Redesigning a minibinder against the transcriptional regulator AdcR

The starting design was an 83-residue helical minibinder that laid its second and third helices against the transcriptional regulator AdcR, mostly along one target helix. The structures and binding effects described here may be plausible, but all were computed and none was measured.

Target: MRQLAKDINAFLNEVILQAENQHEILIGHCTSEVALTNTQEHILMLLSEESLTNSELARRLNVSQAAVTKAIKSLVKEGMLETSKDSKDARVIFYQLTDLARPIAEEHHHHHEHTLLTYEQVATQFTPNEQKVIQRFLTALVGEIK

Starting design: HRERARRRRMRRAARRVRRLLRRLERALDRGERISLKEVDDAYYELRQFRRRFGLGSPDYRRLYEALSRIVDRVLERFRRRAQ

A model of the two together, with the target as the first chain:
């Protein structure tokens, strides 16, 4: 039991190290300048596939709505998104990807697909019951970290 | 002068990314595993290239297409194992 706690700690330290090397393991890498963050690229990917509100994006990305609003504002400023207002209710805002944004969304989607399929390959080494236990474990651990 | 220097830096950066991709491709040709880290590193380098030289760079499209082919091969190996 104590060994498992040490293994969890070692795992988390490895995840932090890989995030510092810009791996997709963690969404929301902070980058400076005009370059897009991983969060911004993930937003572009999601919006290329679905019509989503700020709150829906925040839920999908596991970040605050304020962070989504800031990311959207930056994406519009950089020419990646356009907004339009509903003619009947000006508070309803629609987001559309520009042509400039589409290759970025595609690149991120392809990378994200590889990442998820790699995780799937790892998960298939466990039985369905073991997978359920792992899911409960991850949920509990996330609850202590958030 | 500055424009010529920028093009030289771009070509040098593109060559670095191509060498990385060729290493990955040769590993796949030999049947070797490509780790998640190696794929992530390749996307990182492509993203850095895009940030420095832009989406309109002719080398970016070629590099993206080359990386995409490599990743598709990795994904196809996953699918075959699932069968």

The binder's second helix met the target's E107 and H111 and reached toward a neighboring loop, while its third ran along the target from E106 to Q121. Each variant was built on the best design so far and compared with it. All substitutions were in the binder.

The first variant combined L36→F, D40→M and L75→T. L36 had touched the target's T115 and T118, D40 had hydrogen-bonded to its H23 and H111, and L75 had rested on its H114 and L117. The variant scored below the start and had no reliable pose. Methionine cannot reproduce aspartate's hydrogen bonds, which may have contributed.

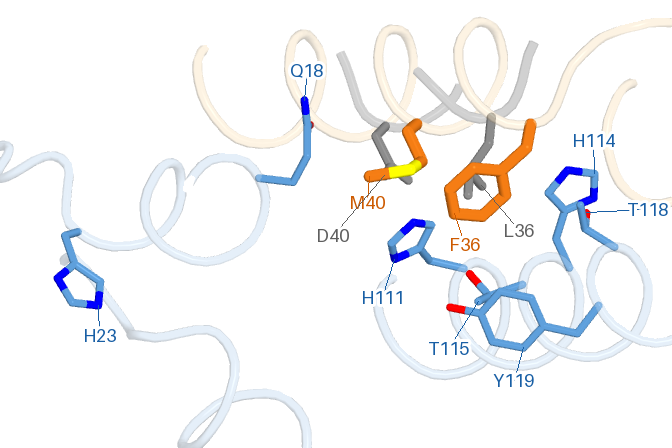
L36→F and D40→M near the target's H23, H111, T115 and T118, with old side chains gray, new ones orange and target residues blue. Each close-up shows one of several predicted models, with close polar atoms joined by dashes; some don't hold up in repeat predictions, and the text doesn't count them.

R50→H, R51→S and Y64→N came next. R50 had formed salt bridges with the target's E41 and E107, R51 had touched its A35, and Y64 had lain against its E106 and E107. This was a far poorer predicted binder, with an uncertain placement. Giving up positive charge beside glutamates was one plausible cost.

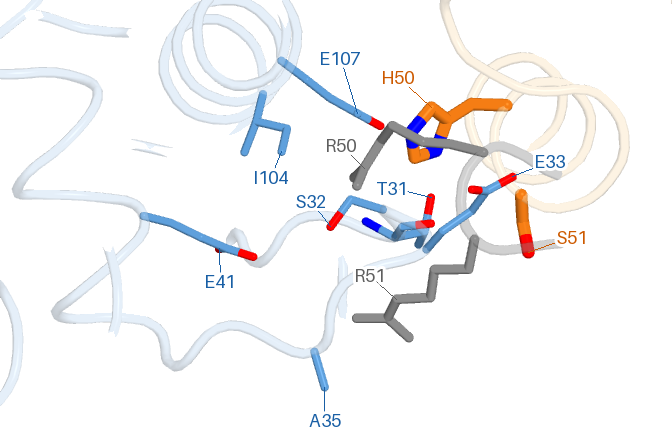
R50→H and R51→S near the target's A35, E41, I104 and E107.

L36→W and A82→L changed the leucine beside the target's T115 and T118 and an alanine with no steady contact. The pair was far superior by the score, and both were carried forward. The pose shifted: W36 settled against the target's H110, H111 and H114, and L82 against its L117, E120 and Q121. The binder's R47 also gained a salt bridge to the target's E107. A broad indole suits histidine rings and leucine adds nonpolar surface, so either or both could explain the gain.

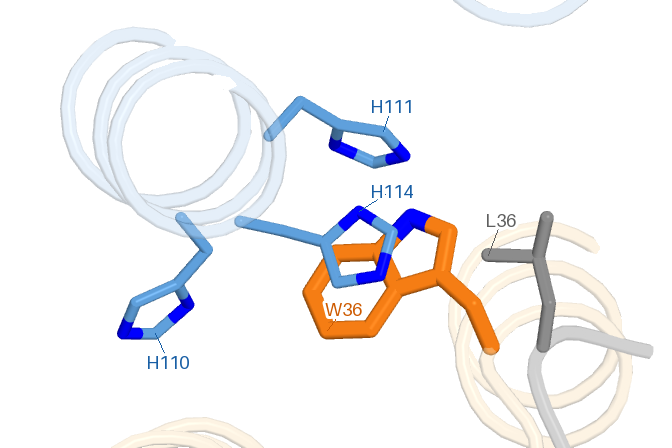
L36→W beside the target's H110, H111 and H114, with the old binder laid onto the new pose.

D40→H, Y43→Q and L82→I followed. D40 and Y43 had hydrogen-bonded to the target's H111 and H110, respectively, and L82 had covered its L117, E120 and Q121. The variant scored far below the best design so far. I82 kept the same partners, but H40 and Q43 only grazed the target, suggesting that the damage lay in the second helix.

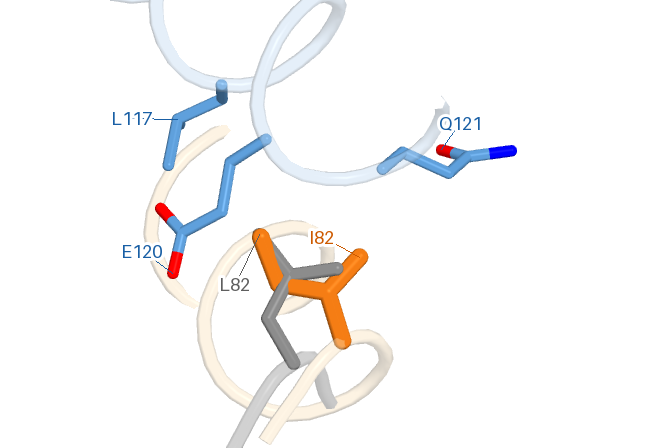
L82→I beside the target's L117, E120 and Q121.

W36→Y, R61→Y and F78→E changed the tryptophan among the target's histidines, an arginine without a steady partner, and a phenylalanine lying across the target's H114, L117, T118 and Q121. The result was far inferior by the score. In a shifted pose, Y36 left the target's H110 and H111 for L26 and T115, Y61 reached its P103, and E78 hydrogen-bonded to its Q121. The new polar bonds probably could not repay the lost aromatic packing.

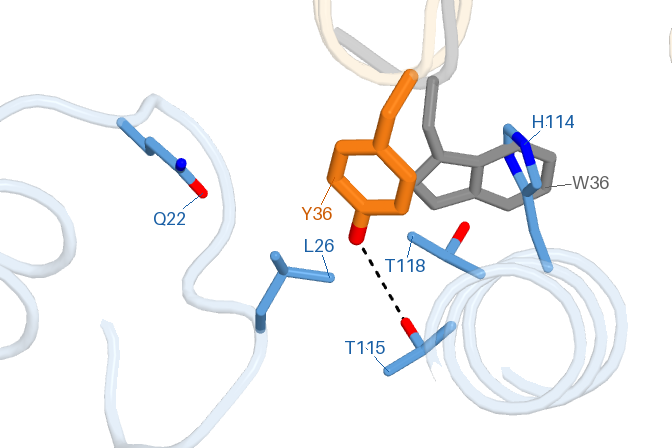
W36→Y near the target's L26, H114 and T115, with the old binder laid onto the new pose.

R47→K, Y60→R and R61→E altered the salt bridge to the target's E107, a ring against its P103, and a position with no lasting contact. They made a far poorer predicted binder that could not be placed reliably. Lysine kept the charge but has less reach than arginine, and losing the ring beside the proline may also have hurt.

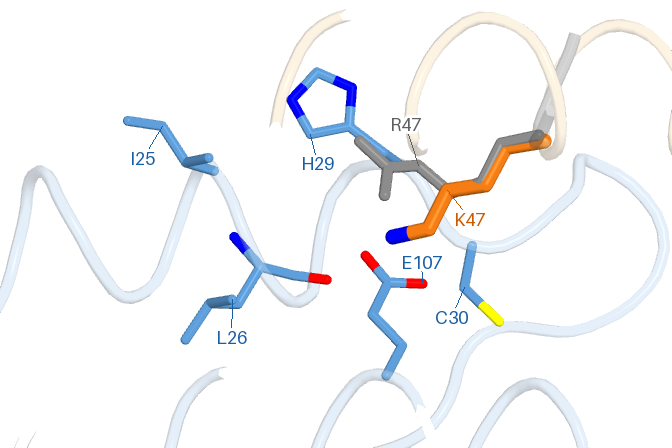
R47→K near the target's H29, C30 and E107, with the variant laid onto the earlier pose.

Y44→R and R51→P involved a tyrosine with no steady contact and an arginine that only brushed the target's E33. The variant scored about level with the best design so far and was not kept. Neither new residue engaged the target any further, which likely explains the tie, although proline usually strains a helix.

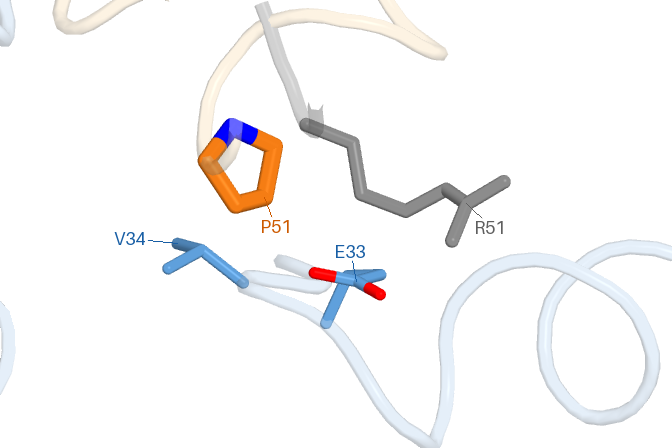
R51→P near the target's E33 and V34, with the old binder laid onto the new pose.

W36→P, E65→R and S68→R replaced the tryptophan on the histidines, a glutamate with no steady partner, and a serine hydrogen-bonded to the target's E106. This combination scored far below the best design so far. The binder shifted, leaving P36 against the target's T118, R68 against its H110 and R65 unengaged. Proline's small ring presumably could not cover what the indole had.

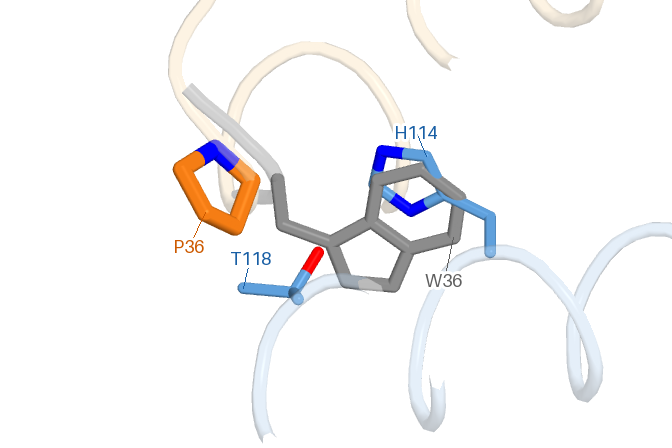
W36→P near the target's H114 and T118, with the old binder laid onto the new pose.

L55→G, R61→F and A66→R changed a loop leucine touching the target's L100 and two residues without steady contacts. The variant was a better predicted binder, and all three were carried forward. F61 lay against the target's P103, G55 only skimmed its L100, and R66 found no partner. Elsewhere, the binder's W36 gained a hydrogen bond to the target's H111, and D40 gained bonds to the target's H29 and C30 backbone. Aromatic rings pack well against proline, but the looser loop may also have helped the binder settle.

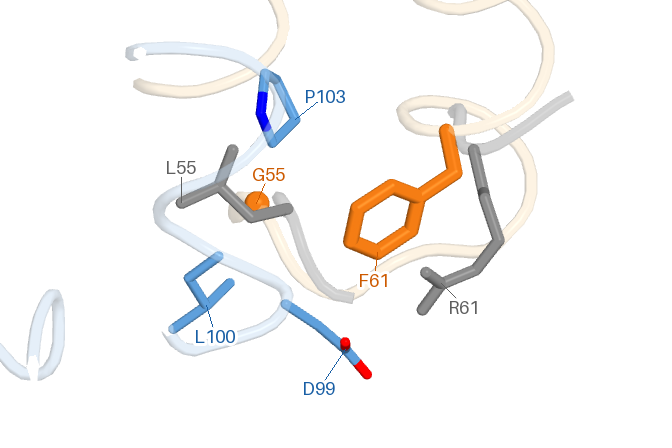
L55→G and R61→F near the target's D99, L100 and P103.

S68→Q and R79→Q came next. S68 had hydrogen-bonded to the target's E106, and R79 had paired with its E113 while touching L117. By the score, the variant was far inferior. Q68 made only glancing contact, and Q79 kept the touch on L117 without the salt bridge. Neutral glutamines apparently served this acidic stretch less well.

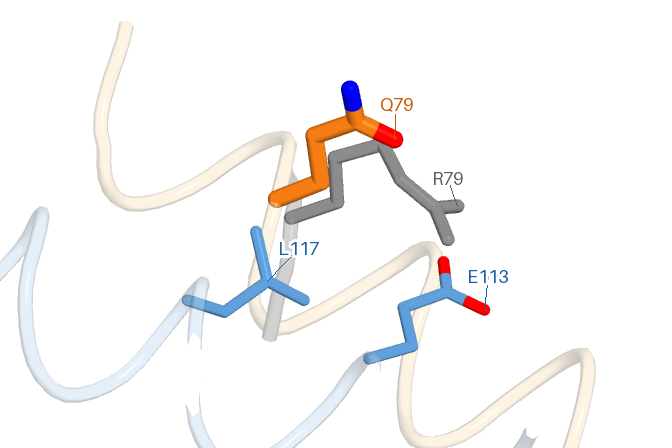
R79→Q beside the target's E113 and L117.

R47→M, G56→V and S68→H altered the arginine against the target's V34 and E107, a glycine just reaching its L100, and the serine bonded to its E106. The variant scored below the best design so far. M47 only grazed the target's T31, V56 had no steady contact, and H68 leaned on the target's E106 and H110. The missing salt bridge and hydrogen bond were likely costs.

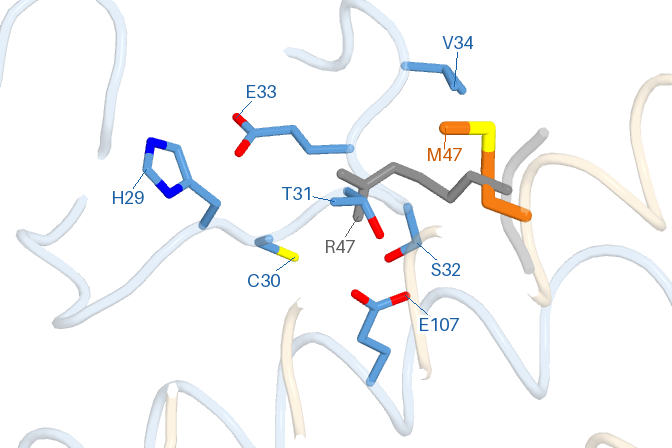
R47→M near the target's T31, V34 and E107.

L75→M and L82→Q changed two leucines, one against the target's H110, E113 and H114, the other against its L117, E120 and Q121. This gave a far poorer predicted binder with no dependable pose. A polar amide at 82 may have covered the target's leucine poorly, though the more flexible methionine could share the blame.

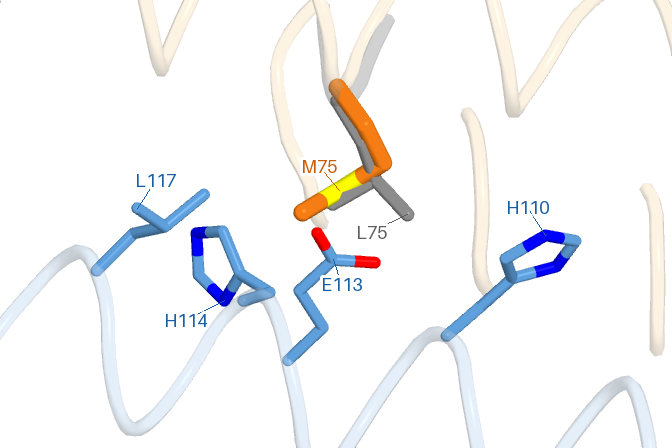
L75→M near the target's H110, E113, H114 and L117.

W36→Y, F61→R and F78→Q replaced the rings on the target's histidines, its P103 and its L117 patch, respectively. The variant was far inferior by the score, and its position was unresolved. Changing aromatic contacts all along the interface probably left too little packing.

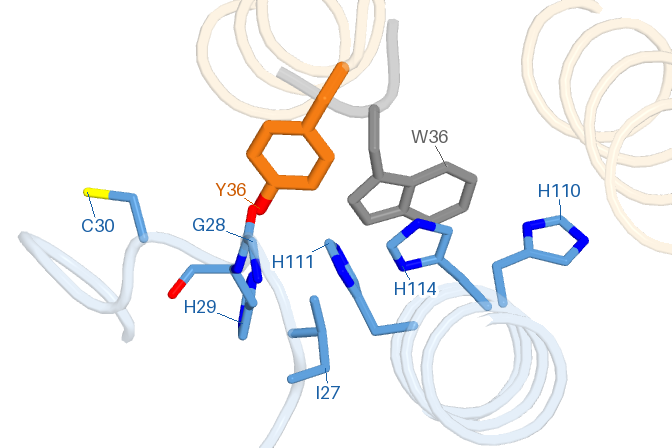
W36→Y near the target's G28, H110, H111 and H114, with the variant laid onto the earlier pose.

F61→H, D72→E and L75→K changed the ring on the target's P103, an aspartate bonded to its H110 but close to its E106, and the leucine beside its H114. These scored far below the best design so far, with no trustworthy pose. Glutamate retained the like charge near E106, and lysine may have been costly to bury.

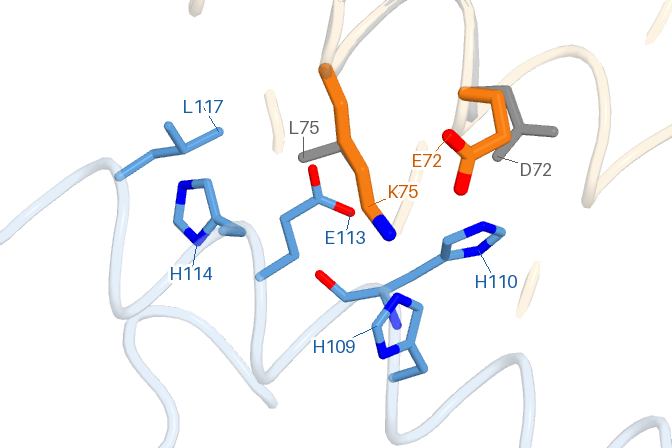
L75→K and D72→E near the target's H110, E113 and H114, with the variant laid onto the earlier pose.

R50→Q, F61→V and V71→F followed. R50 had bonded to the target's L100 backbone and touched its I104, F61 had met its P103, and V71 its H110. The outcome was a far poorer predicted binder, placed without confidence. The shorter side chains may have fallen short of their partners, while phenylalanine may have crowded the histidine.

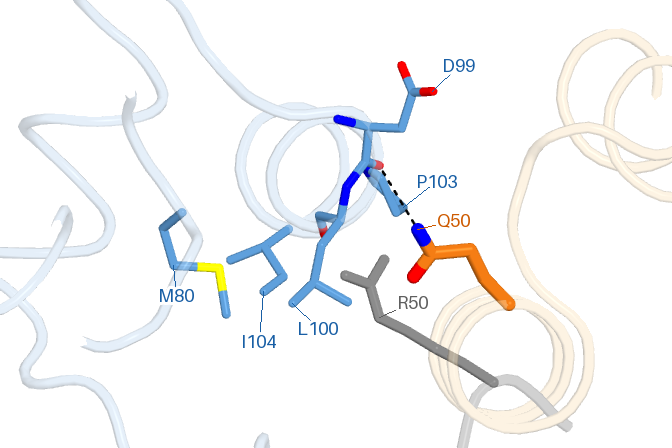
R50→Q near the target's L100, P103 and I104.

Y43→F, Y64→D and L75→H altered tyrosines bonded to the target's H110 and P103 backbone, respectively, plus the leucine against its H110, E113 and H114. The score put this variant far below the best design so far, and no clear pose emerged. Both hydroxyls were gone, and the aspartate may have been repelled by the target's E106.

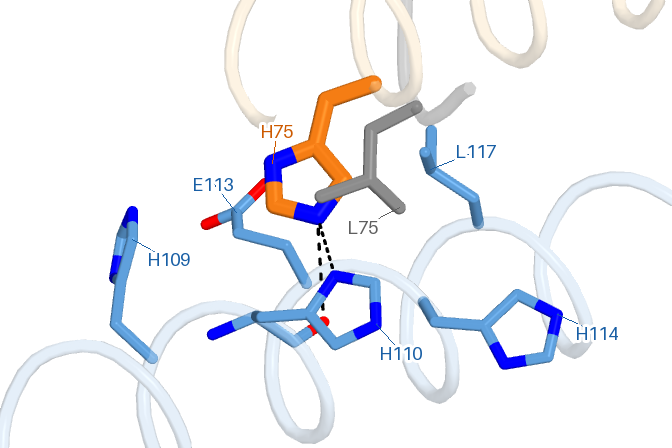
L75→H near the target's H110, E113, H114 and L117.

D40→T and R50→K changed the aspartate bonded to the target's H29, C30 backbone and H111, and the arginine at its L100 and I104. The pair was far inferior by the score and gave no reliable placement. Threonine and lysine probably could not match the branching hydrogen bonds of carboxylate and guanidinium groups.

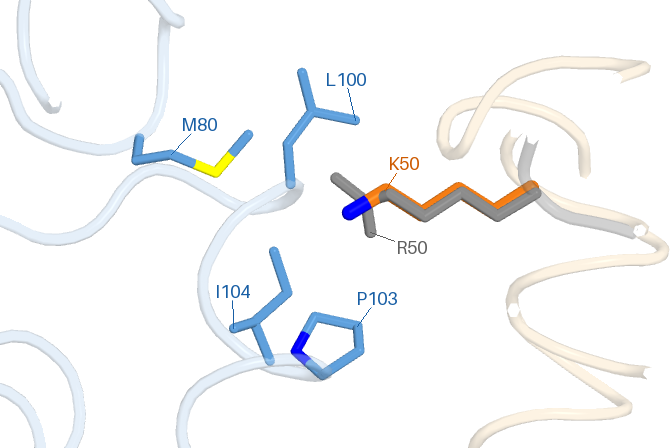
R50→K near the target's L100, P103 and I104, with the variant laid onto the earlier pose.

S68→G and L75→F replaced the serine bonded to the target's E106 and the leucine beside its H110 and H114. This was a far poorer predicted binder, with its pose in doubt. Glycine removes the hydroxyl and tends to weaken helices, and phenylalanine may have fitted the leucine's space badly.

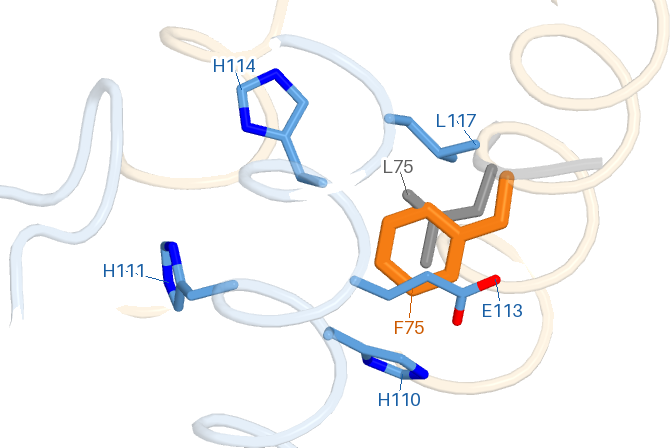
L75→F near the target's H110, E113 and H114, with the variant laid onto the earlier pose.

W36→Q, Y43→R and V71→S changed three residues that all touched the target's H110. The variant scored far below the best design so far and could not be positioned with confidence. Trading rings and a nonpolar side chain for polar ones likely stripped the packing around that histidine.

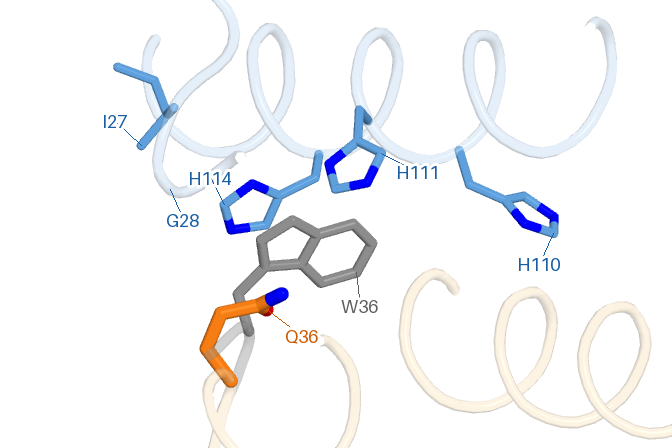
W36→Q near the target's G28, H110, H111 and H114, with the variant laid onto the earlier pose.

The best design overall carried L36→W, L55→G, R61→F, A66→R and A82→L. It was a far better predicted binder than the start, with a confidently modelled interface.

Final design: HRERARRRRMRRAARRVRRLLRRLERALDRGERISWKEVDDAYYELRQFRRRFGGGSPDYFRLYERLSRIVDRVLERFRRRLQ

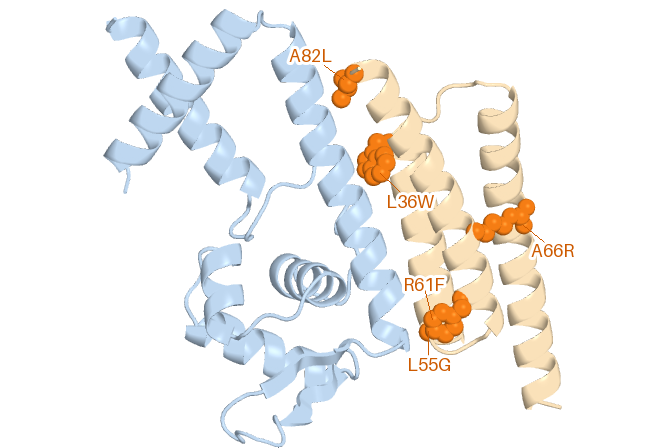
The whole final complex, with the target pale blue, the binder pale orange and the side chains that differ from the start as orange spheres.

Since substitutions always came in groups, no single one was shown to be decisive. Together, the predictions favored nonpolar cover along the target's helix. That meant the binder's W36, Y43, V71 and L75 around the target's histidines at 110, 111 and 114, the binder's F78 and L82 over the target's L117 to Q121, and binder aromatics at 60, 61 and 64 around the target's P103.

They also favored well-matched polar partners: the binder's D40 for the target's H29 and H111, S68 for its E106, R47 and R79 for its E107 and E113, and R50 for its L100 backbone. The predictions argued against shrinking the aromatic contacts, putting polar groups at binder positions 75, 78 and 82, or assuming that similar residues were interchangeable, since even variants containing arginine-to-lysine or leucine-to-methionine substitutions scored far lower.